A nanobody against a Shewanella cyclophilin-like domain

The starting design is a nanobody (VHH) that sits across a patch of strands and loops on its target, a cyclophilin-like domain-containing protein from Shewanella. All structures and outcomes described here are computed predictions, untested by experiment.

Target sequence: MNIIVTANGKAYRFTLLDNPTAKDFYASLPLKLTLKDYANTEKIAMLEQKLTKAQAPKGTSAKRGDITYYAPWGNLALFYRDYGYADGLIPLGTLNQEMSKAMSEEFVELLSGDDLDVVFDKQP

Starting nanobody: QLQLVESGGGLVQAGGSLRLSCTASGSMSRLGWFRQGPGKEREFVAVIDTDDGDTYYVDSVKGRFTISRDNAKNTLYLQMNSLKSEDTAVYYCAARVFGFGSKDYWGKGTRVTVSS

Folding the sequences together gives this model.
Amino acid sequence: MNIIVTANGKAYRFTLLDNPTAKDFYASLPLKLTLKDYANTEKIAMLEQKLTKAQAPKGTSAKRGDITYYAPWGNLALFYRDYGYADGLIPLGTLNQEMSKAMSEEFVELLSGDDLDVVFDKQP
Amino acid sequence: QLQLVESGGGLVQAGGSLRLSCTASGSMSRLGWFRQGPGKEREFVAVIDTDDGDTYYVDSVKGRFTISRDNAKNTLYLQMNSLKSEDTAVYYCAARVFGFGSKDYWGKGTRVTVSS
């Protein structure tokens, strides 16, 4: 499953994993969200709908460029720095490997900055 | 309007225990505790998923803190054992409501000071 994240008029691509939580997220698209900094490691946004925890691991580690769901509080988390293991963190996907390195770094730089308005959508 | 009222904070020596309470009205999907230490950003401490009763803790408090609730009294608890100086913070009760207009609700906080 591939998605597009539009920020500042530019489109960036993520590849979602094939797990129940990621499928719930994909089915909820499109979403318009404001990403806000948390702990100088990630940007987060609340989701209106709870995503399933079915078959989810107890937790996971997150890396720079990952998109995740924090089940305990029901928010997306997009990491612009590596983060260690956290209980309740469910992997959704990561920056698309087919994007240029320059494009990937551009989006990660946007995540490290101010609040970011984004639109998540399914890639046709 | 959802209202959250914390109590139970205070001064305690390292190795000691405190129990925080929070009265939370209404229907919520998540109830939890956050804290803000001196010169630090607010951080997650513990949450209970009210749908299935699952509990989650930040690694630094696992094995020492226990979150629970009494549904009959609409009261959320945080039992804090083996307290350390780094646990010194203002502790906030928080609730998450899902759905249209989903919002986080915060109490005013209760101060916990752990002295050596």

Residues are numbered sequentially along each chain, without an antibody numbering scheme. The binder surrounds target W73 with R30, F34, V47, A94 and R96, and hydrogen-bonds to it through D104. Binder R30, V47 and Y56 cover the neighbouring target P72. Binder D49, D52 and D54 form salt bridges with target K53, while binder D51 pairs with target K50. Each variant is made from, and compared with, the best design so far, called the parent. All substitutions are in the binder.

R96G+G99E is predicted to be strongly deleterious. In the parent, R96 lies against target M46 and W73 and hydrogen-bonds to the W73 backbone, while G99 bonds backbone to backbone with target E48. The variant has no reliable pose. Either removing cover from the tryptophan or placing an acid near E48 could be responsible.

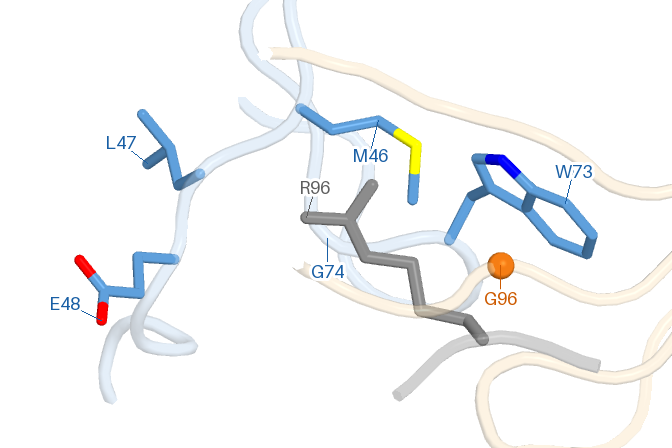
R96G near target M46 and W73, with the old side chain in gray, the new in orange and target residues in blue. Dashes in these pictures mark polar contacts in a single prediction; only those that persist from model to model count as bonds in the text.

V47L scores far below the parent. The valine rests against target P72 and W73, and with leucine the binder cannot be placed with confidence. Both side chains are hydrophobic, so the likely difficulty is shape: the longer leucine may not fit beneath these rings.

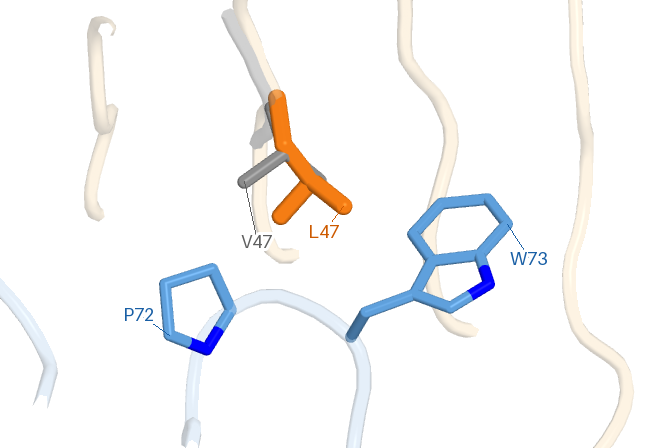
V47L beside target P72 and W73.

G99Y is predicted to be deleterious. The tyrosine keeps the backbone hydrogen bond with target E48 and adds contact with target Q49, so the contacts do not explain the decline. The loop may prefer a conformation that glycine adopts more easily.

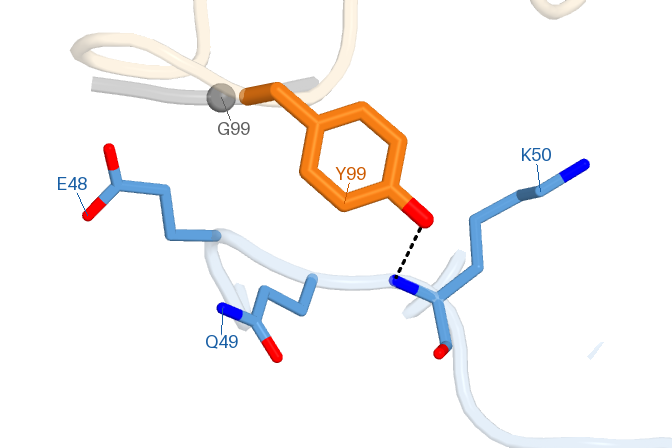
G99Y with target E48, Q49 and K50.

With Y56D, the design scores far below the parent. The tyrosine hydrogen-bonds to target K53 and leans on target P72 and G88; the variant yields no dependable pose. Aspartate could in principle pair with the lysine, but it probably cannot replace the reach and flat surface of the ring.

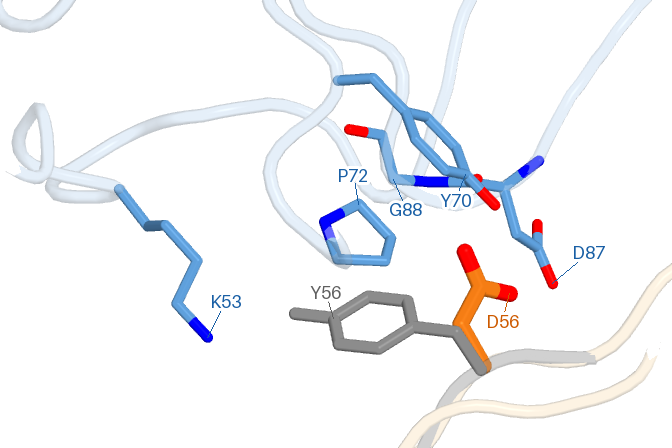
Y56D laid onto the parent's pose, with target K53, P72 and G88.

F98L is predicted to be strongly deleterious. The phenylalanine lies against target K50 and G74, whereas leucine leaves the binder's placement uncertain. Hydrophobicity alone seems insufficient, perhaps because a broad ring better covers a glycine backbone and the aliphatic stem of a lysine.

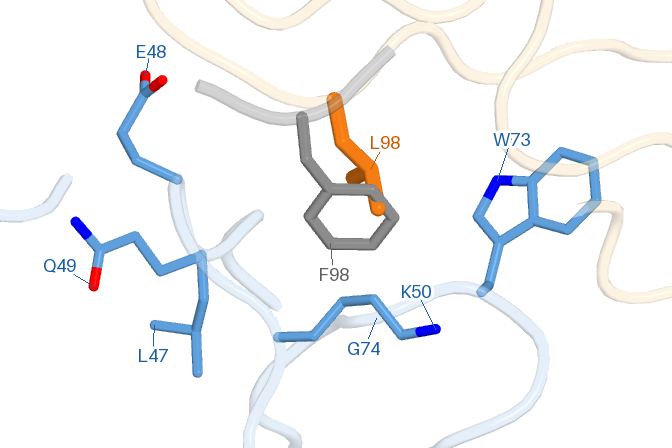
F98L near target K50, W73 and G74.

F98K scores far below the parent. The ring that meets target K50 and G74 is gone, and no trustworthy pose emerges. A flexible lysine offers little flat surface, and its charge may also be repelled by target K50.

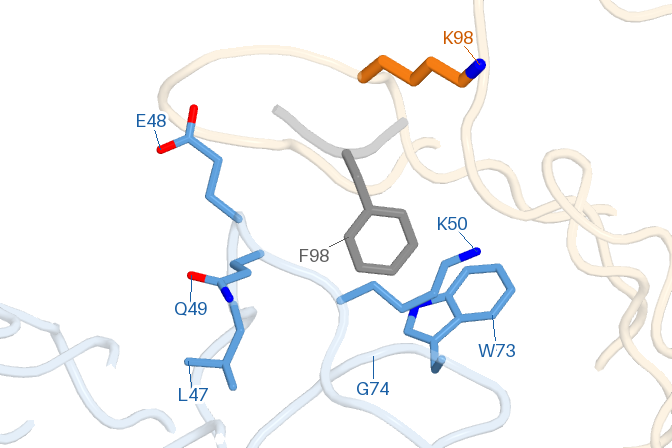
F98K with target E48, K50 and G74.

For R96L, the predicted effect is strongly deleterious. Leucine might preserve some of arginine's nonpolar contact with target M46 and W73, but its side chain cannot hydrogen-bond to the W73 backbone. The complex is not confidently modelled, suggesting that this position needs length or a positively charged tip.

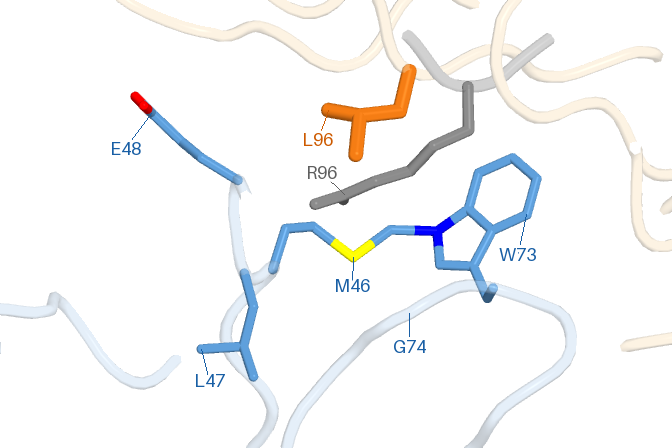
R96L beside target M46 and W73.

F98T scores far below the parent. Threonine is short and branched, unlikely to span target K50 and G74 as the ring does, and the pose is unresolved. Together with the leucine and lysine results, this points to a preference for phenylalanine's size and shape.

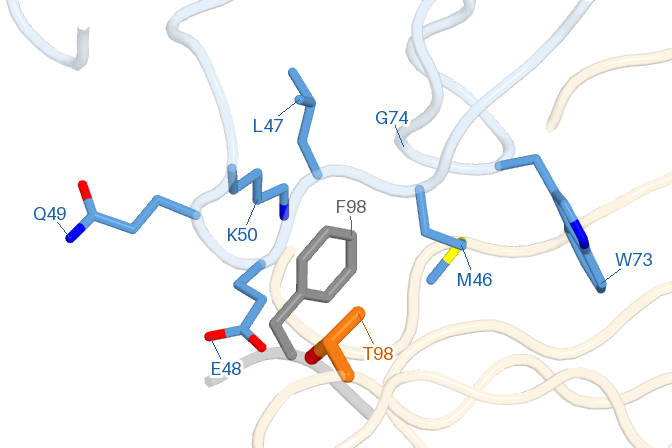
F98T among target K50, W73 and G74.

D51W+F98H is predicted to be strongly deleterious. It removes the acid that pairs with target K50 and makes the ring against K50 and G74 smaller and more polar. No reliable pose results. Both substitutions disturb the surroundings of the same lysine, and their effects cannot be separated.

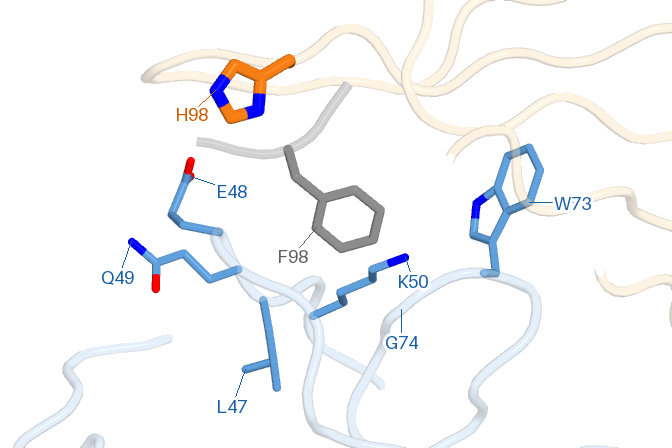
F98H near target K50 and G74.

D49E scores below the parent. The aspartate forms a salt bridge with target K53, but the variant's pose is too uncertain to show whether glutamate does so. Since the charge is unchanged, the extra methylene plausibly misplaces the carboxylate.

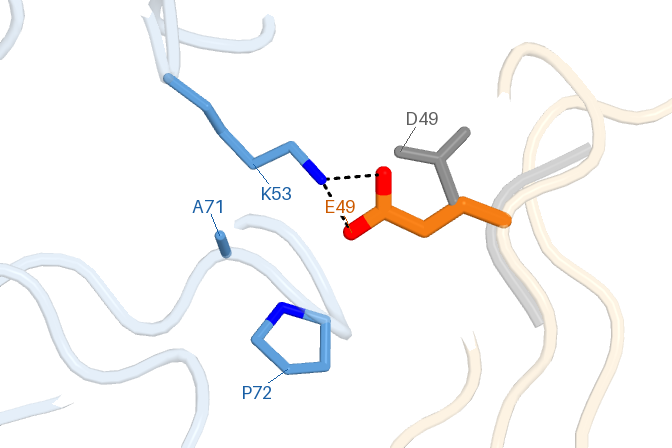
D49E with target K53, A71 and P72.

M28A+R96K is predicted to be beneficial and becomes the parent. Binder position 28 has no persistent target contact before or after. K96 stays against target W73 but gives up arginine's contact with target M46 and its backbone hydrogen bond. Elsewhere, binder E41 loses both a hydrogen bond to the target A39 backbone and a close approach to the like-charged target D37. Relief of that repulsion may help, but the contacts do not clearly account for the gain, and neither substitution can be credited alone.

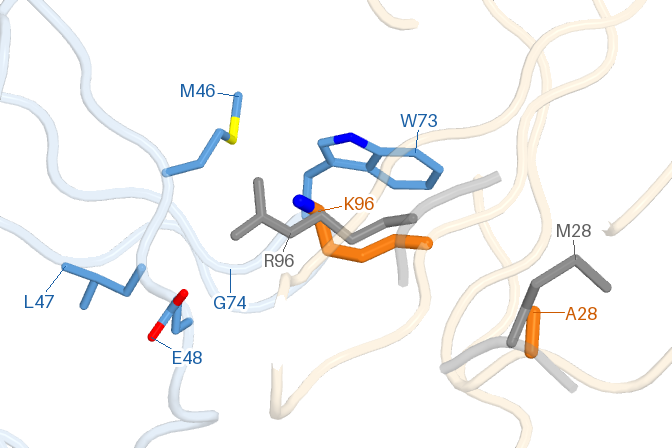
R96K and M28A, with target M46, E48 and W73.

D54F+G101F scores far below the new parent. D54 forms a salt bridge with target K53, and G101 only grazes target E48; with the two phenylalanines, the binder finds no convincing placement. The lost charge pair, added bulk in the loop, or both may be the cause.

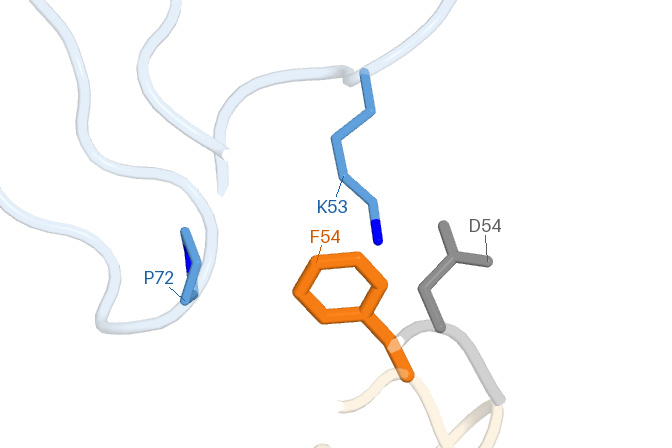
D54F beside target K53 and P72.

F100R scores above the parent and is carried forward. The phenylalanine has no lasting contact with the target, while the arginine just brushes target E48. Exchanging an apparently unused hydrophobic group for a positive charge near an acid is a reasonable explanation, although no salt bridge appears.

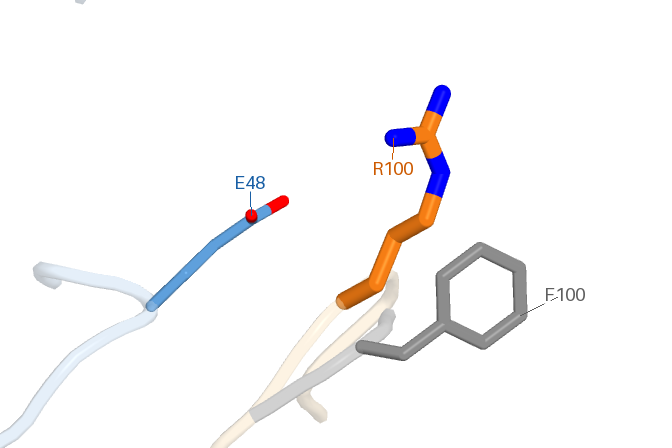
F100R and target E48.

R100K is predicted to be beneficial, and lysine replaces arginine in the parent. The light contact with target E48 now extends to target Q49, and binder T55 gains a backbone hydrogen bond to target K58. The charge is the same and the local contacts are marginal, so the gain may reflect a small shift in how the whole binder sits.

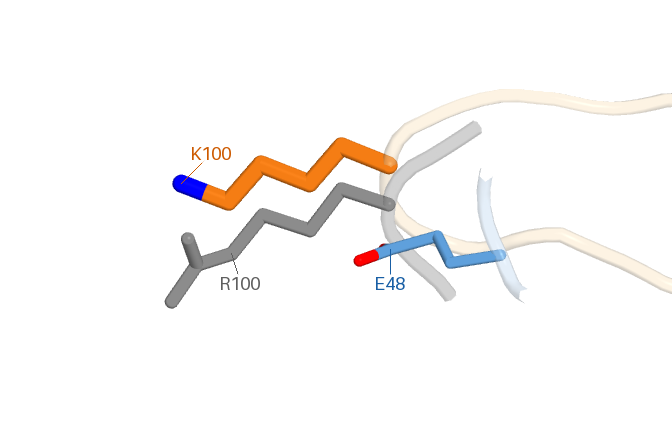
R100K and target E48.

R30M scores far below the parent. Methionine keeps contact with target P72 and W73 and lies against target K50 without arginine's like charge, but the hydrogen bonds to the target A71 and P72 backbone disappear. Binder D49 gains a salt bridge with target K50, and binder F98 gains contact with target E48 and Q49. Meanwhile, binder F44 loses its backbone hydrogen bond to target Y38, and binder S102 leaves target E48. Arginine's hydrogen bonds appear to be worth more than the repulsion costs.

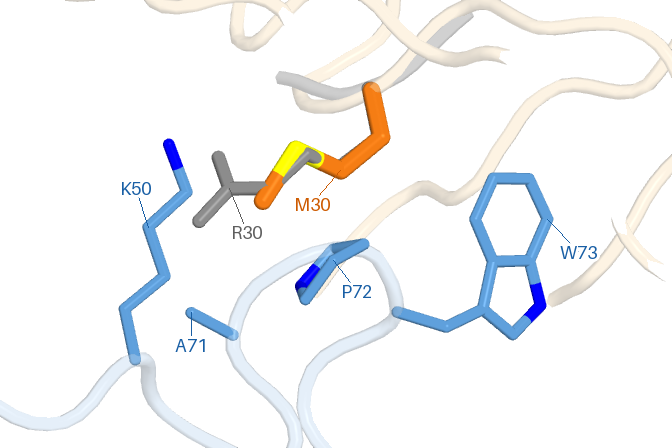
R30M among target K50, A71, P72 and W73.

K96R+G101N is predicted to be strongly deleterious. Arginine recovers its contact with target M46 and its hydrogen bond to the target W73 backbone. However, the parent's G101 now makes a backbone hydrogen bond to target E48, whereas N101 has no stable target contact, and the bond from binder T55 to target K58 is also lost. Either substitution could be at fault; richer contacts at position 96 do not ensure a better design.

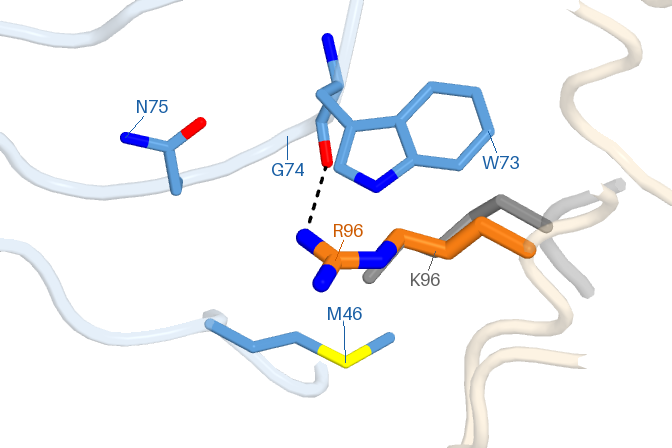
K96R with target M46, W73 and G74.

The best design overall carries M28A+R96K+F100K. It scores far above the starting design, and its interface is predicted with confidence.

Final nanobody: QLQLVESGGGLVQAGGSLRLSCTASGSASRLGWFRQGPGKEREFVAVIDTDDGDTYYVDSVKGRFTISRDNAKNTLYLQMNSLKSEDTAVYYCAAKVFGKGSKDYWGKGTRVTVSS

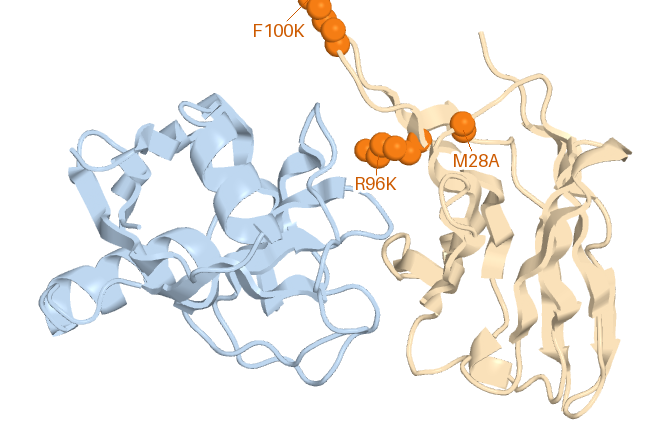
The final complex, with the target in pale blue, the binder in pale orange and side chains that differ from the start as orange spheres.

The predictions favor a binder that fits closely around target P72 and W73. On the binder, this means valine at 47, tyrosine at 56 and an arginine at 30 that reaches the target backbone, supported by F34, F44, A94 and D104, which are not varied here. Position 96 appears to suit a long, positive side chain, lysine in the best design, and position 98 favors phenylalanine against target K50 and G74.

Around that core, the favored binder keeps aspartates at 49, 51, 52 and 54 facing target K50 and K53. Beside target E48, it keeps glycines at 99 and 101 for backbone hydrogen bonding, with a lysine between them. The predictions argue against adding bulk at those glycines, trading the acids for aromatics, or removing the rings at 56 and 98. Even conservative substitutions deserve caution, since V47L and D49E preserve chemical character yet score below their parent.